# Variants of a nanobody against a probable nicotinate-nucleotide adenylyltransferase

The starting design is a 124-residue nanobody (VHH) that sits with CDR2 and CDR3 against a helical stretch near the N-terminus of its target, a probable nicotinate-nucleotide adenylyltransferase from Pseudomonadota. All structures and outcomes described here are predictions from a structural model, plausible but unverified by experiment.

Target sequence: MKIGILGGTFDPPHIGHLNISLEAIKKFQLNKVIWLITKKNPLKKKNSMDDVFHRIKLCNEFVKKNKNIIKIQYTEEKTGSNFLFDNIGYIIKKSVNHNYYFIMGADSFVKFNQWKKYNEILNKLSIIVINRPEFSIKSLNSIAAKKLEKYKSLNLVSKDKQHRWYFLSTKGMNVSSSKIKKTVNAN

Starting design: EVQLLESGGGEVQPGGSLRLSCAASGFTFSLSNMSWYRQAPGKQREWVSIILLLDITFYAESVKGRFTISRDNAKNTLYLQMSSLRAEDTAVYYCAVIPFRTSAPLPYLKVDYWGQGTLVTVKP

Computed backbone of the complex, before any changes:
Amino acid sequence: MKIGILGGTFDPPHIGHLNISLEAIKKFQLNKVIWLITKKNPLKKKNSMDDVFHRIKLCNEFVKKNKNIIKIQYTEEKTGSNFLFDNIGYIIKKSVNHNYYFIMGADSFVKFNQWKKYNEILNKLSIIVINRPEFSIKSLNSIAAKKLEKYKSLNLVSKDKQHRWYFLSTKGMNVSSSKIKKTVNAN
Amino acid sequence: EVQLLESGGGEVQPGGSLRLSCAASGFTFSLSNMSWYRQAPGKQREWVSIILLLDITFYAESVKGRFTISRDNAKNTLYLQMSSLRAEDTAVYYCAVIPFRTSAPLPYLKVDYWGQGTLVTVKP
């Protein structure tokens, strides 16, 4: 199966989280997306397990009619780590017979180089970067984009087993992949 | 140019049914979030329903169980099947395009484009 992983606080879950998940499902023909809840919310002074349980409940209610394609998980107690690299690794290790895709927004990709072992994440799974218009240039010029440039792909169908990263343009705004790529190259 | 043209409005008795249509052009319909709103005389426009990719739907509490949103991507047409109509459903109904980049709660979604509206009147 093809499985997406979307990490976030989901505090609260909203249409934006679902839109990203559904776009990835449609474009990459994913069978499901895991919403991987993180305990830490940088907008809060305290992060408790009661808060995590509340966010899990909100997520389950939000997607209750679509549980066949959206799964809610929290793995940090199992791994003893709050780093996505470790928690993604845990998910993949529990079921190794699937093709995994990490889904992230372009805003997160700008700072992706600050994540634990960011340059090794393509050893585990491919990455789908969902564009945000205000972050197109910044994300494509980011440290991570430059470091991982040889693993970037414009084709959504892999011809080999090499994990790649994909930049998915925002639909409905008449922005083409070639316009975004041309702007990045000119800078 | 984005165009949204609603049709199918009219007069109906209480308990009756109507099916609204919205013909859409000028954007990639199959990849868009589409929504219905309504505005009763003297009231603010309110959200009714939304359909997302893969035909995932949400409804305002006031219409849940009575209205069904759907679409035909081959015909670029959005539908609202209304049943068990009540006097309080009398309004101008608007088709709307919702941007992908929204993170607002459902009743407060930003609207990119509005249709012209179609009047639904439920007789007292």

Numbering is sequential along each chain and follows no antibody scheme. In CDR2, L52, L53, L54 and I56 gather around target L22, while F58 lies against target I15, L18 and F62. In CDR3, the backbones of F100 and T102 form hydrogen bonds with target N19 and G16, S103 meets target H14, and L106 rests on target I15. CDR1 reaches target K26 through L31.

Each round mutates the best design so far, called the parent sequence, and is compared with it.

## Loop contacts along the target helix

Round 1 introduces L31H in CDR1, where the leucine rests against target K26. L31H is predicted to make binding stronger, and the variant becomes the parent sequence. The histidine hydrogen-bonds to K26 and touches target K171, so a polar side chain may suit this lysine-flanked spot. The pose also shifts, bringing binder F27 and V97 onto target M173 and binder T102 onto target I15, so the gain need not be local.

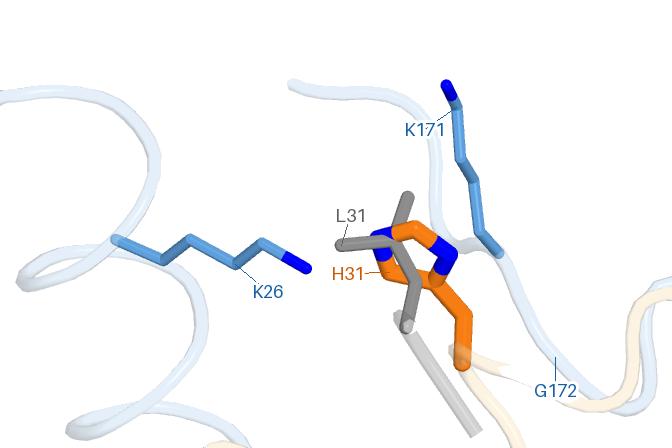
L31H with target K26, K171 and G172, showing the old side chain in gray, the new one in orange and target residues in blue. Each close-up shows one of several predicted models, with close polar atoms joined by dashes; the text counts only contacts that most of the models share.

Round 2 tests F100P in CDR3. The phenylalanine lies against target N19, E23 and T170, and its backbone bonds to N19. The predicted change in binding for F100P is essentially none, and the parent sequence stays. Proline gives up the packing but keeps the backbone bond, which suggests that the aromatic ring contributes little.

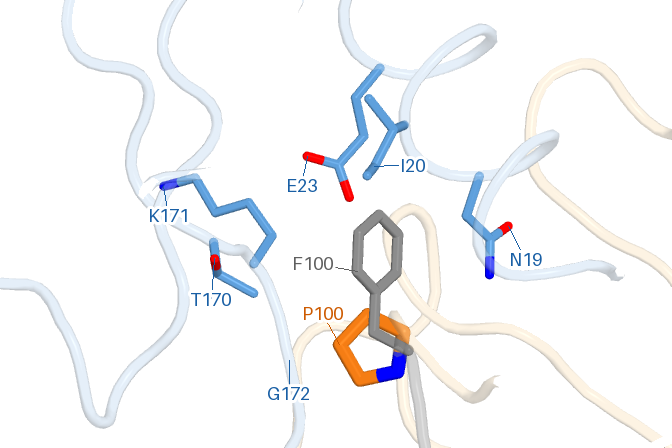
F100P with target N19, E23 and T170.

Round 3 makes I56V in CDR2, shortening a side chain that touches target L22 and N66. The predicted consequence is strengthened binding, and the mutation is carried forward. Valine keeps both partners, and binder L54 regains a contact with target I25 that was lost in round 1. The smaller residue may let the loop settle more closely against the helix.

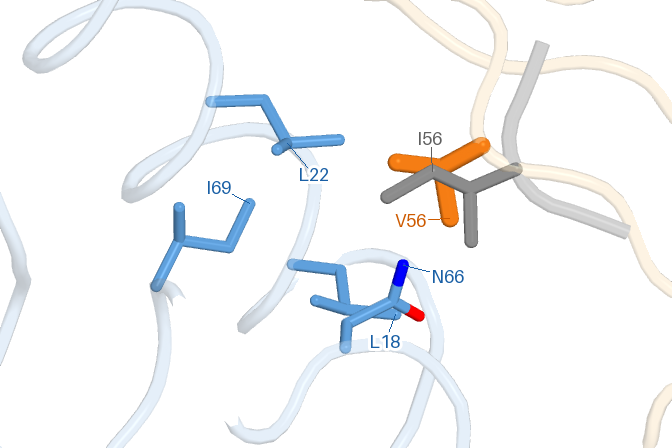
I56V with target L18, L22, N66 and I69.

Round 4 combines H31T and F100R. In the current parent sequence, H31 only grazes target K26 and G172, while F100 still meets target N19, E23 and T170. Once the pair is introduced, the nanobody is predicted to become a tighter binder, and both mutations are kept. T31 hardly reaches K26, whereas R100 retains the backbone bond to N19 and forms a salt bridge with E23. In the shifted pose, binder R101 also pairs with E23 and leaves the like-charged target R132. Better charge matching is a possible reason, but neither mutation can be credited alone.

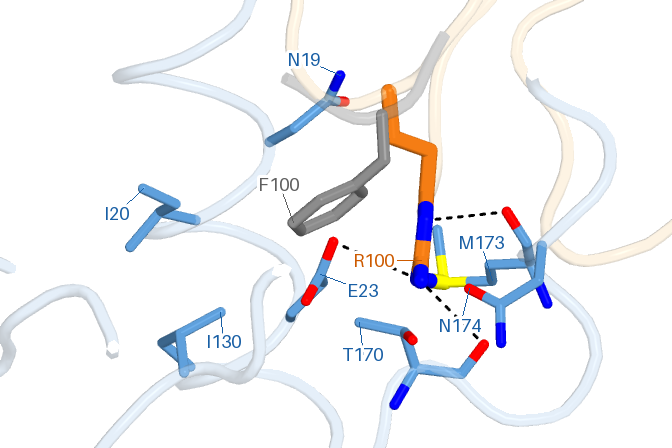
F100R with target N19, E23, T170 and M173.

## CDR3 and the surface around target H14 and I15

Round 5 tests Y108T at a CDR3 position with no lasting target contact. Y108T is predicted to make binding no different and is not adopted. Threonine also stays clear of the target, which probably explains the tolerance. Elsewhere, binder S32 gains a hydrogen bond to the backbone of target G172, while the backbone of binder T57 loses its bond to target K65.

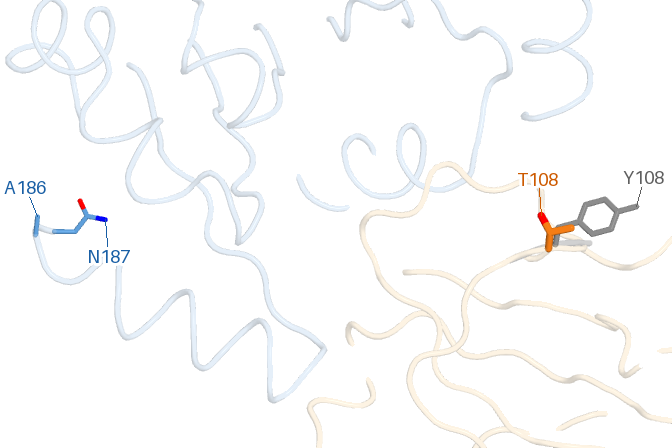
Y108T with target A186 and N187.

Round 6 pairs S103T with L106S, changing CDR3 residues that lie against target H14 and I15, respectively. The computed change in binding is a large decrease, and the parent sequence is retained. The variant cannot be placed reliably on the target, so its contacts are unknown. Loss of hydrophobic cover over I15 or crowding by the branched threonine could each be responsible.

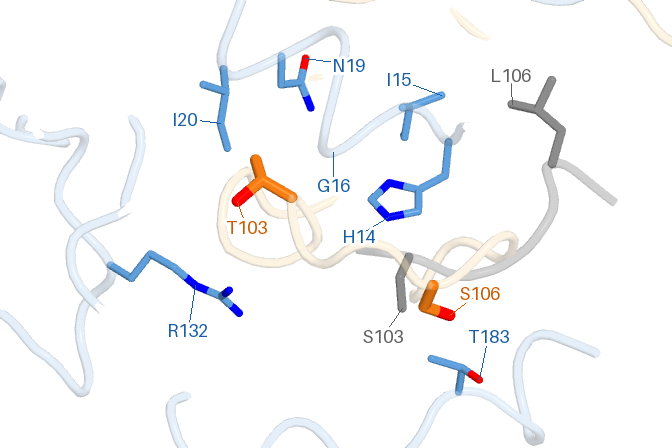
S103T and L106S, laid onto the pose of the parent sequence, with target H14, I15 and G16.

Round 7 introduces P105Y, replacing a CDR3 proline that does not steadily touch the target. The expected consequence is weakened binding, so the mutation is dropped. Tyrosine reaches target P12 and H14, but the pose shifts and binder L109 loses the contact it makes with target I15 in the parent sequence. The proline may hold a loop shape that is worth more than the added packing.

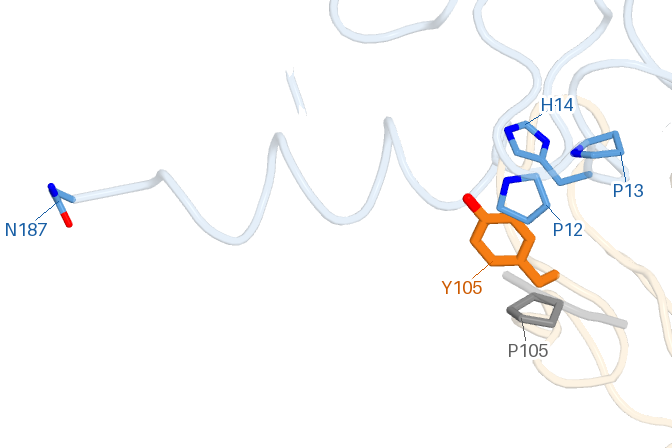
P105Y with target P12, P13 and H14.

Round 8 makes P99W at another CDR3 proline without a stable target partner. With P99W in place, the nanobody becomes a weaker binder in the model, and the parent sequence stands. Tryptophan settles against target M173 and V175 as the pose moves. Binder R100 loses both its backbone bond to target N19 and its salt bridge with target E23, and binder T102 leaves target I15. Accommodating the large ring appears to pull CDR3 out of register with the helix.

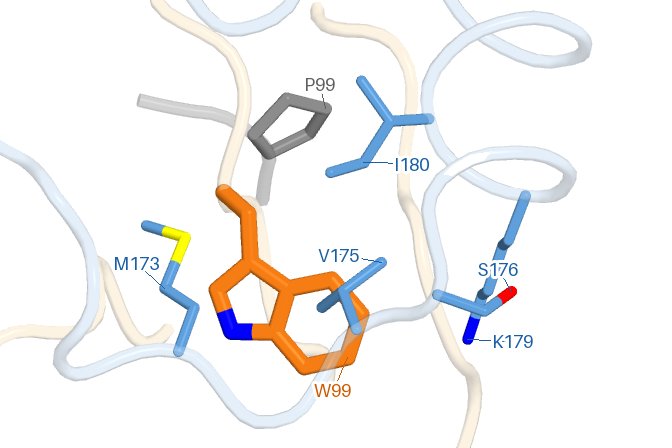
P99W with target M173, V175 and I180.

Round 9 tests Y108P, again replacing the tyrosine that has no regular contact with the target. Y108P is predicted to make binding weaker and is set aside. Proline makes no steady contact either, so the contacts do not explain the result, although the pose shifts. Since threonine is tolerated here, the restriction that proline places on the backbone is a likelier cause than loss of the aromatic ring.

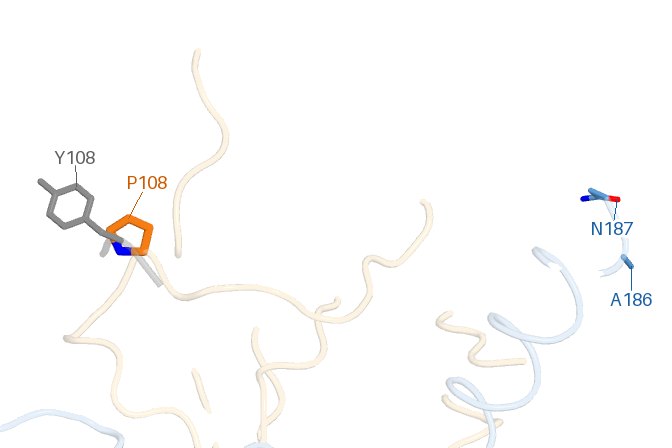
Y108P with target A186 and N187.

## The helix face around target L22, E23 and K26

Round 10 introduces L53R in CDR2, where the leucine lies across target L22, E23 and K26. The predicted change in binding is a steep decrease, and leucine is kept. No dependable pose emerges for the variant. Arginine might in principle pair with E23, but it probably sacrifices a snug nonpolar fit on L22 and brings positive charge close to K26.

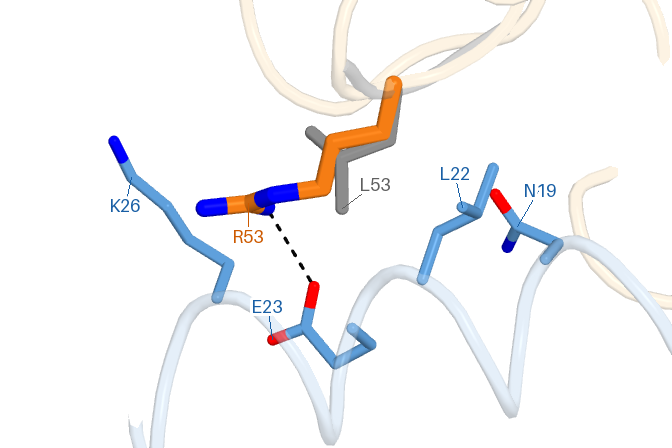
L53R with target N19, L22, E23 and K26.

Round 11 combines T31D and L54F. T31 only brushes target K26, and L54 sits against target L22 and I25. The modelled consequence is weakened binding, and neither mutation is retained. D31 forms a salt bridge with K26, and F54 touches K26 as well as L22 and I25, but the pose shifts and binder T102 loses target I15. The bulkier ring or the cost of desolvating aspartate may outweigh the new contacts, though this round cannot separate them.

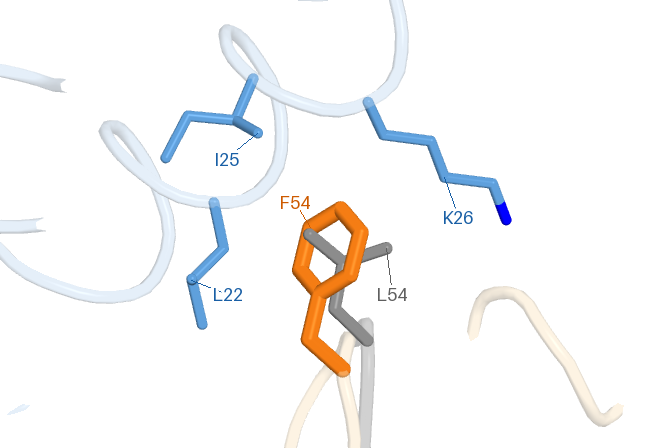
L54F with target L22, I25 and K26.

Round 12 tests R100I, replacing the arginine that pairs with target E23 and bonds through its backbone to target N19. Once R100I is introduced, the nanobody is predicted to be neither a tighter nor a weaker binder, and arginine stays. Isoleucine loses the salt bridge, keeps the backbone bond and touches target T170. Together with F100P, this suggests that the backbone matters more here than the side chain, and it cautions against attributing round 4 to this salt bridge.

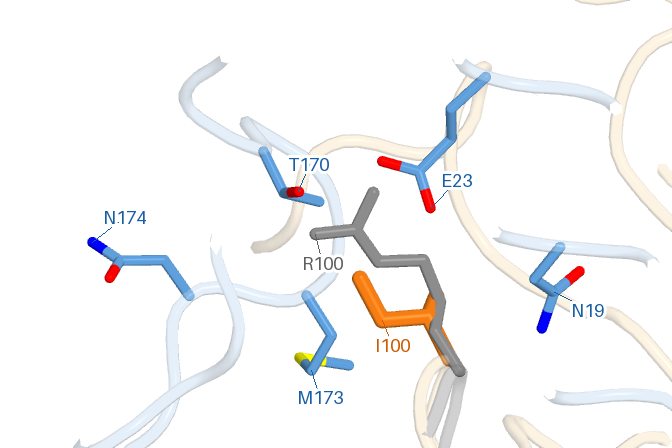
R100I with target N19, E23 and T170.

## Nonpolar contacts at target I15 and L22, and their surroundings

Round 13 makes L106I and L109V, altering CDR3 leucines that both rest on target I15. The pair is predicted to make binding much weaker and is not carried forward. I106 still meets I15, but V109 scarcely reaches it, and binder T57 loses its backbone bond to target K65. That bond also disappears without penalty in rounds 5 and 12, so poorer cover of I15, or the effect of β-branching on the loop, is the more plausible cause.

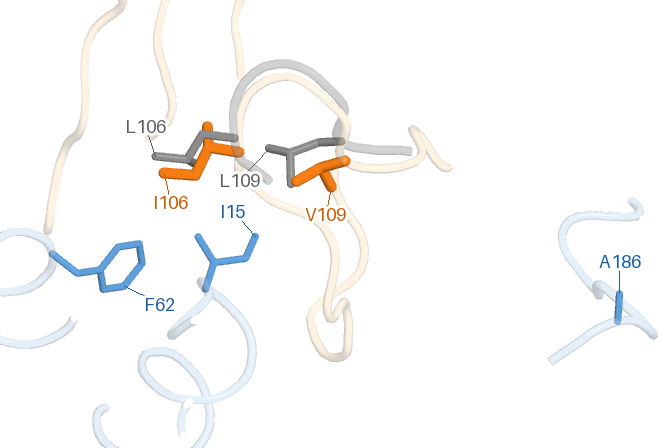
L106I and L109V with target I15, F62 and A186.

Round 14 introduces L53W at the CDR2 leucine that spans target L22, E23 and K26. The computed change in binding is a large decrease, leaving the parent sequence unchanged. The model finds no trustworthy placement for this variant. With both arginine and tryptophan disfavored, the site seems to be limited by size and shape, and hydrophobicity alone appears insufficient.

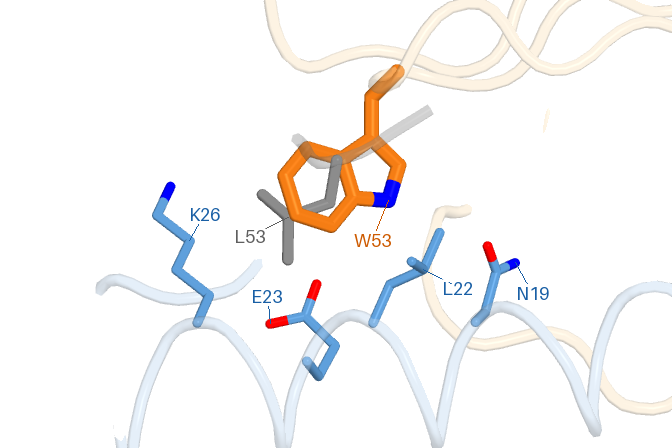
L53W with target N19, L22, E23 and K26.

Round 15 tests P105N, putting a small polar residue in place of a proline with no persistent target contact. The predicted consequence is weakened binding, and proline remains. Asparagine touches target H14, but in the shifted pose binder S103 loses H14 and binder L109 loses target I15. Tyrosine also displaces L109, which supports the idea that P105 positions its neighbors.

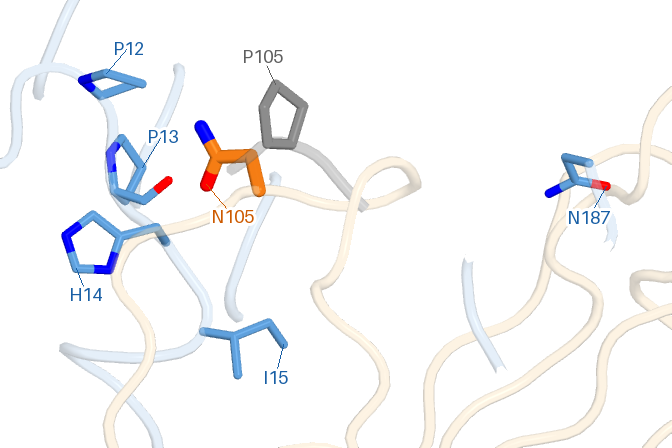
P105N with target P12, H14 and I15.

Round 16 pairs F27W in CDR1 with L109V in CDR3. F27 has no steady target partner in the parent sequence, while L109 lies on target I15. With both mutations introduced, the nanobody is expected to become a far weaker binder, and both are discarded. Neither new residue holds a contact, the pose shifts, and binder L53 loses target K26. L109V is shared with round 13 and is therefore the main suspect, although it is never tested alone.

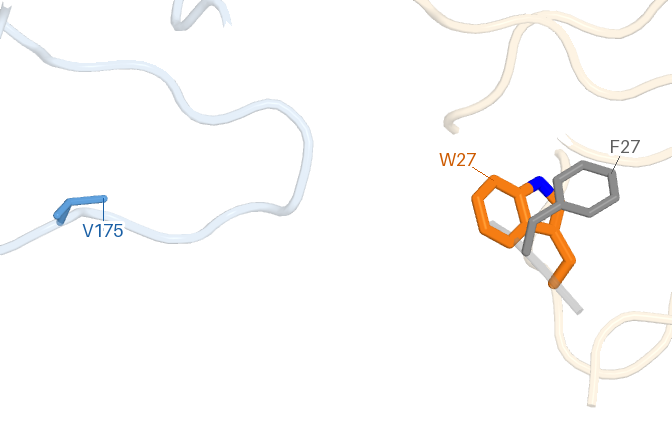
F27W with target V175.

Round 17 makes T102S in CDR3. The threonine lies against target I15, and its backbone bonds to target H14 and to the backbone of target G16. T102S is predicted to make binding stronger and enters the parent sequence. Serine keeps the I15 contact and the G16 bond but lacks the bond to H14. The contacts do not explain the gain, though removing a methyl group may ease a close fit.

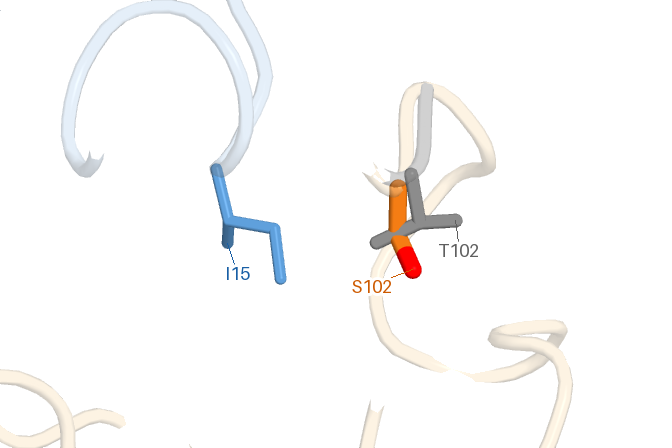
T102S with target I15.

Round 18 tests L52M in CDR2, where the leucine touches target I15, L18 and L22. The predicted change in binding is negligible, and the parent sequence is kept. Methionine preserves these contacts and also reaches target N19. A flexible nonpolar side chain of similar size seems to fill the site about equally well.

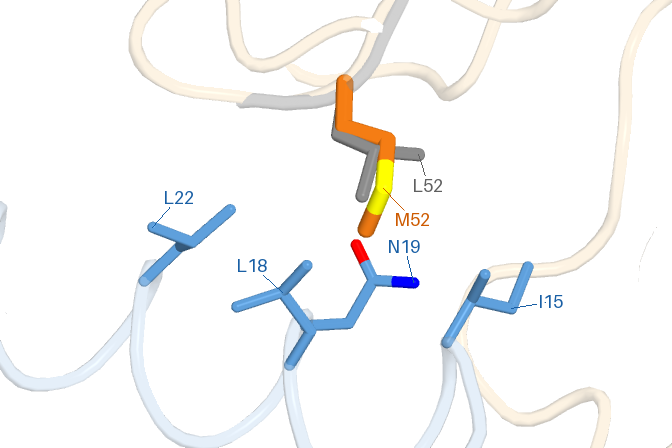
L52M with target I15, L18, N19 and L22.

## The interface as a whole

The best design is the variant from round 17, which differs from the start by L31T, I56V, F100R and T102S. It is predicted to bind far better than the starting design, and its interface is modelled with confidence.

Final design: EVQLLESGGGEVQPGGSLRLSCAASGFTFSTSNMSWYRQAPGKQREWVSIILLLDVTFYAESVKGRFTISRDNAKNTLYLQMSSLRAEDTAVYYCAVIPRRSSAPLPYLKVDYWGQGTLVTVKP

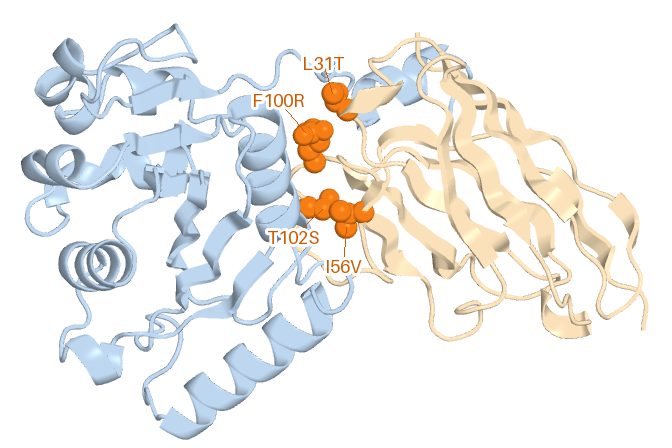
The whole final complex, with the target in pale blue, the binder in pale orange and the side chains that differ from the start as orange spheres.

The predictions favor a binder that covers the nonpolar face of the target helix, at I15, L18, L22 and I25, with mostly aliphatic side chains of moderate size. In CDR2 this means leucine or methionine at 52, leucine at 53 and valine at 56, supported by L54 and by F58 against target L18 and F62. In CDR3, the leucines at 106 and 109 are best retained, although that evidence comes from paired mutations.

The favored polar contacts run largely through the CDR3 backbone, from position 100 to target N19 and from position 102 to target G16. Position 100 accepts varied side chains, whereas 102 does better with serine than with threonine. In the final model, binder R100 and R101 both pair with target E23, and binder T31 hydrogen-bonds to the backbone of target G172, consistent with a neutral polar residue suiting position 31.

The predictions argue against arginine or tryptophan at binder position 53, replacement of the prolines at 99 and 105, a new proline at 108, and probably a shorter side chain at 109. Extra contacts at the rim bring no predicted benefit in variants where CDR3 loosens its hold on target I15 or N19.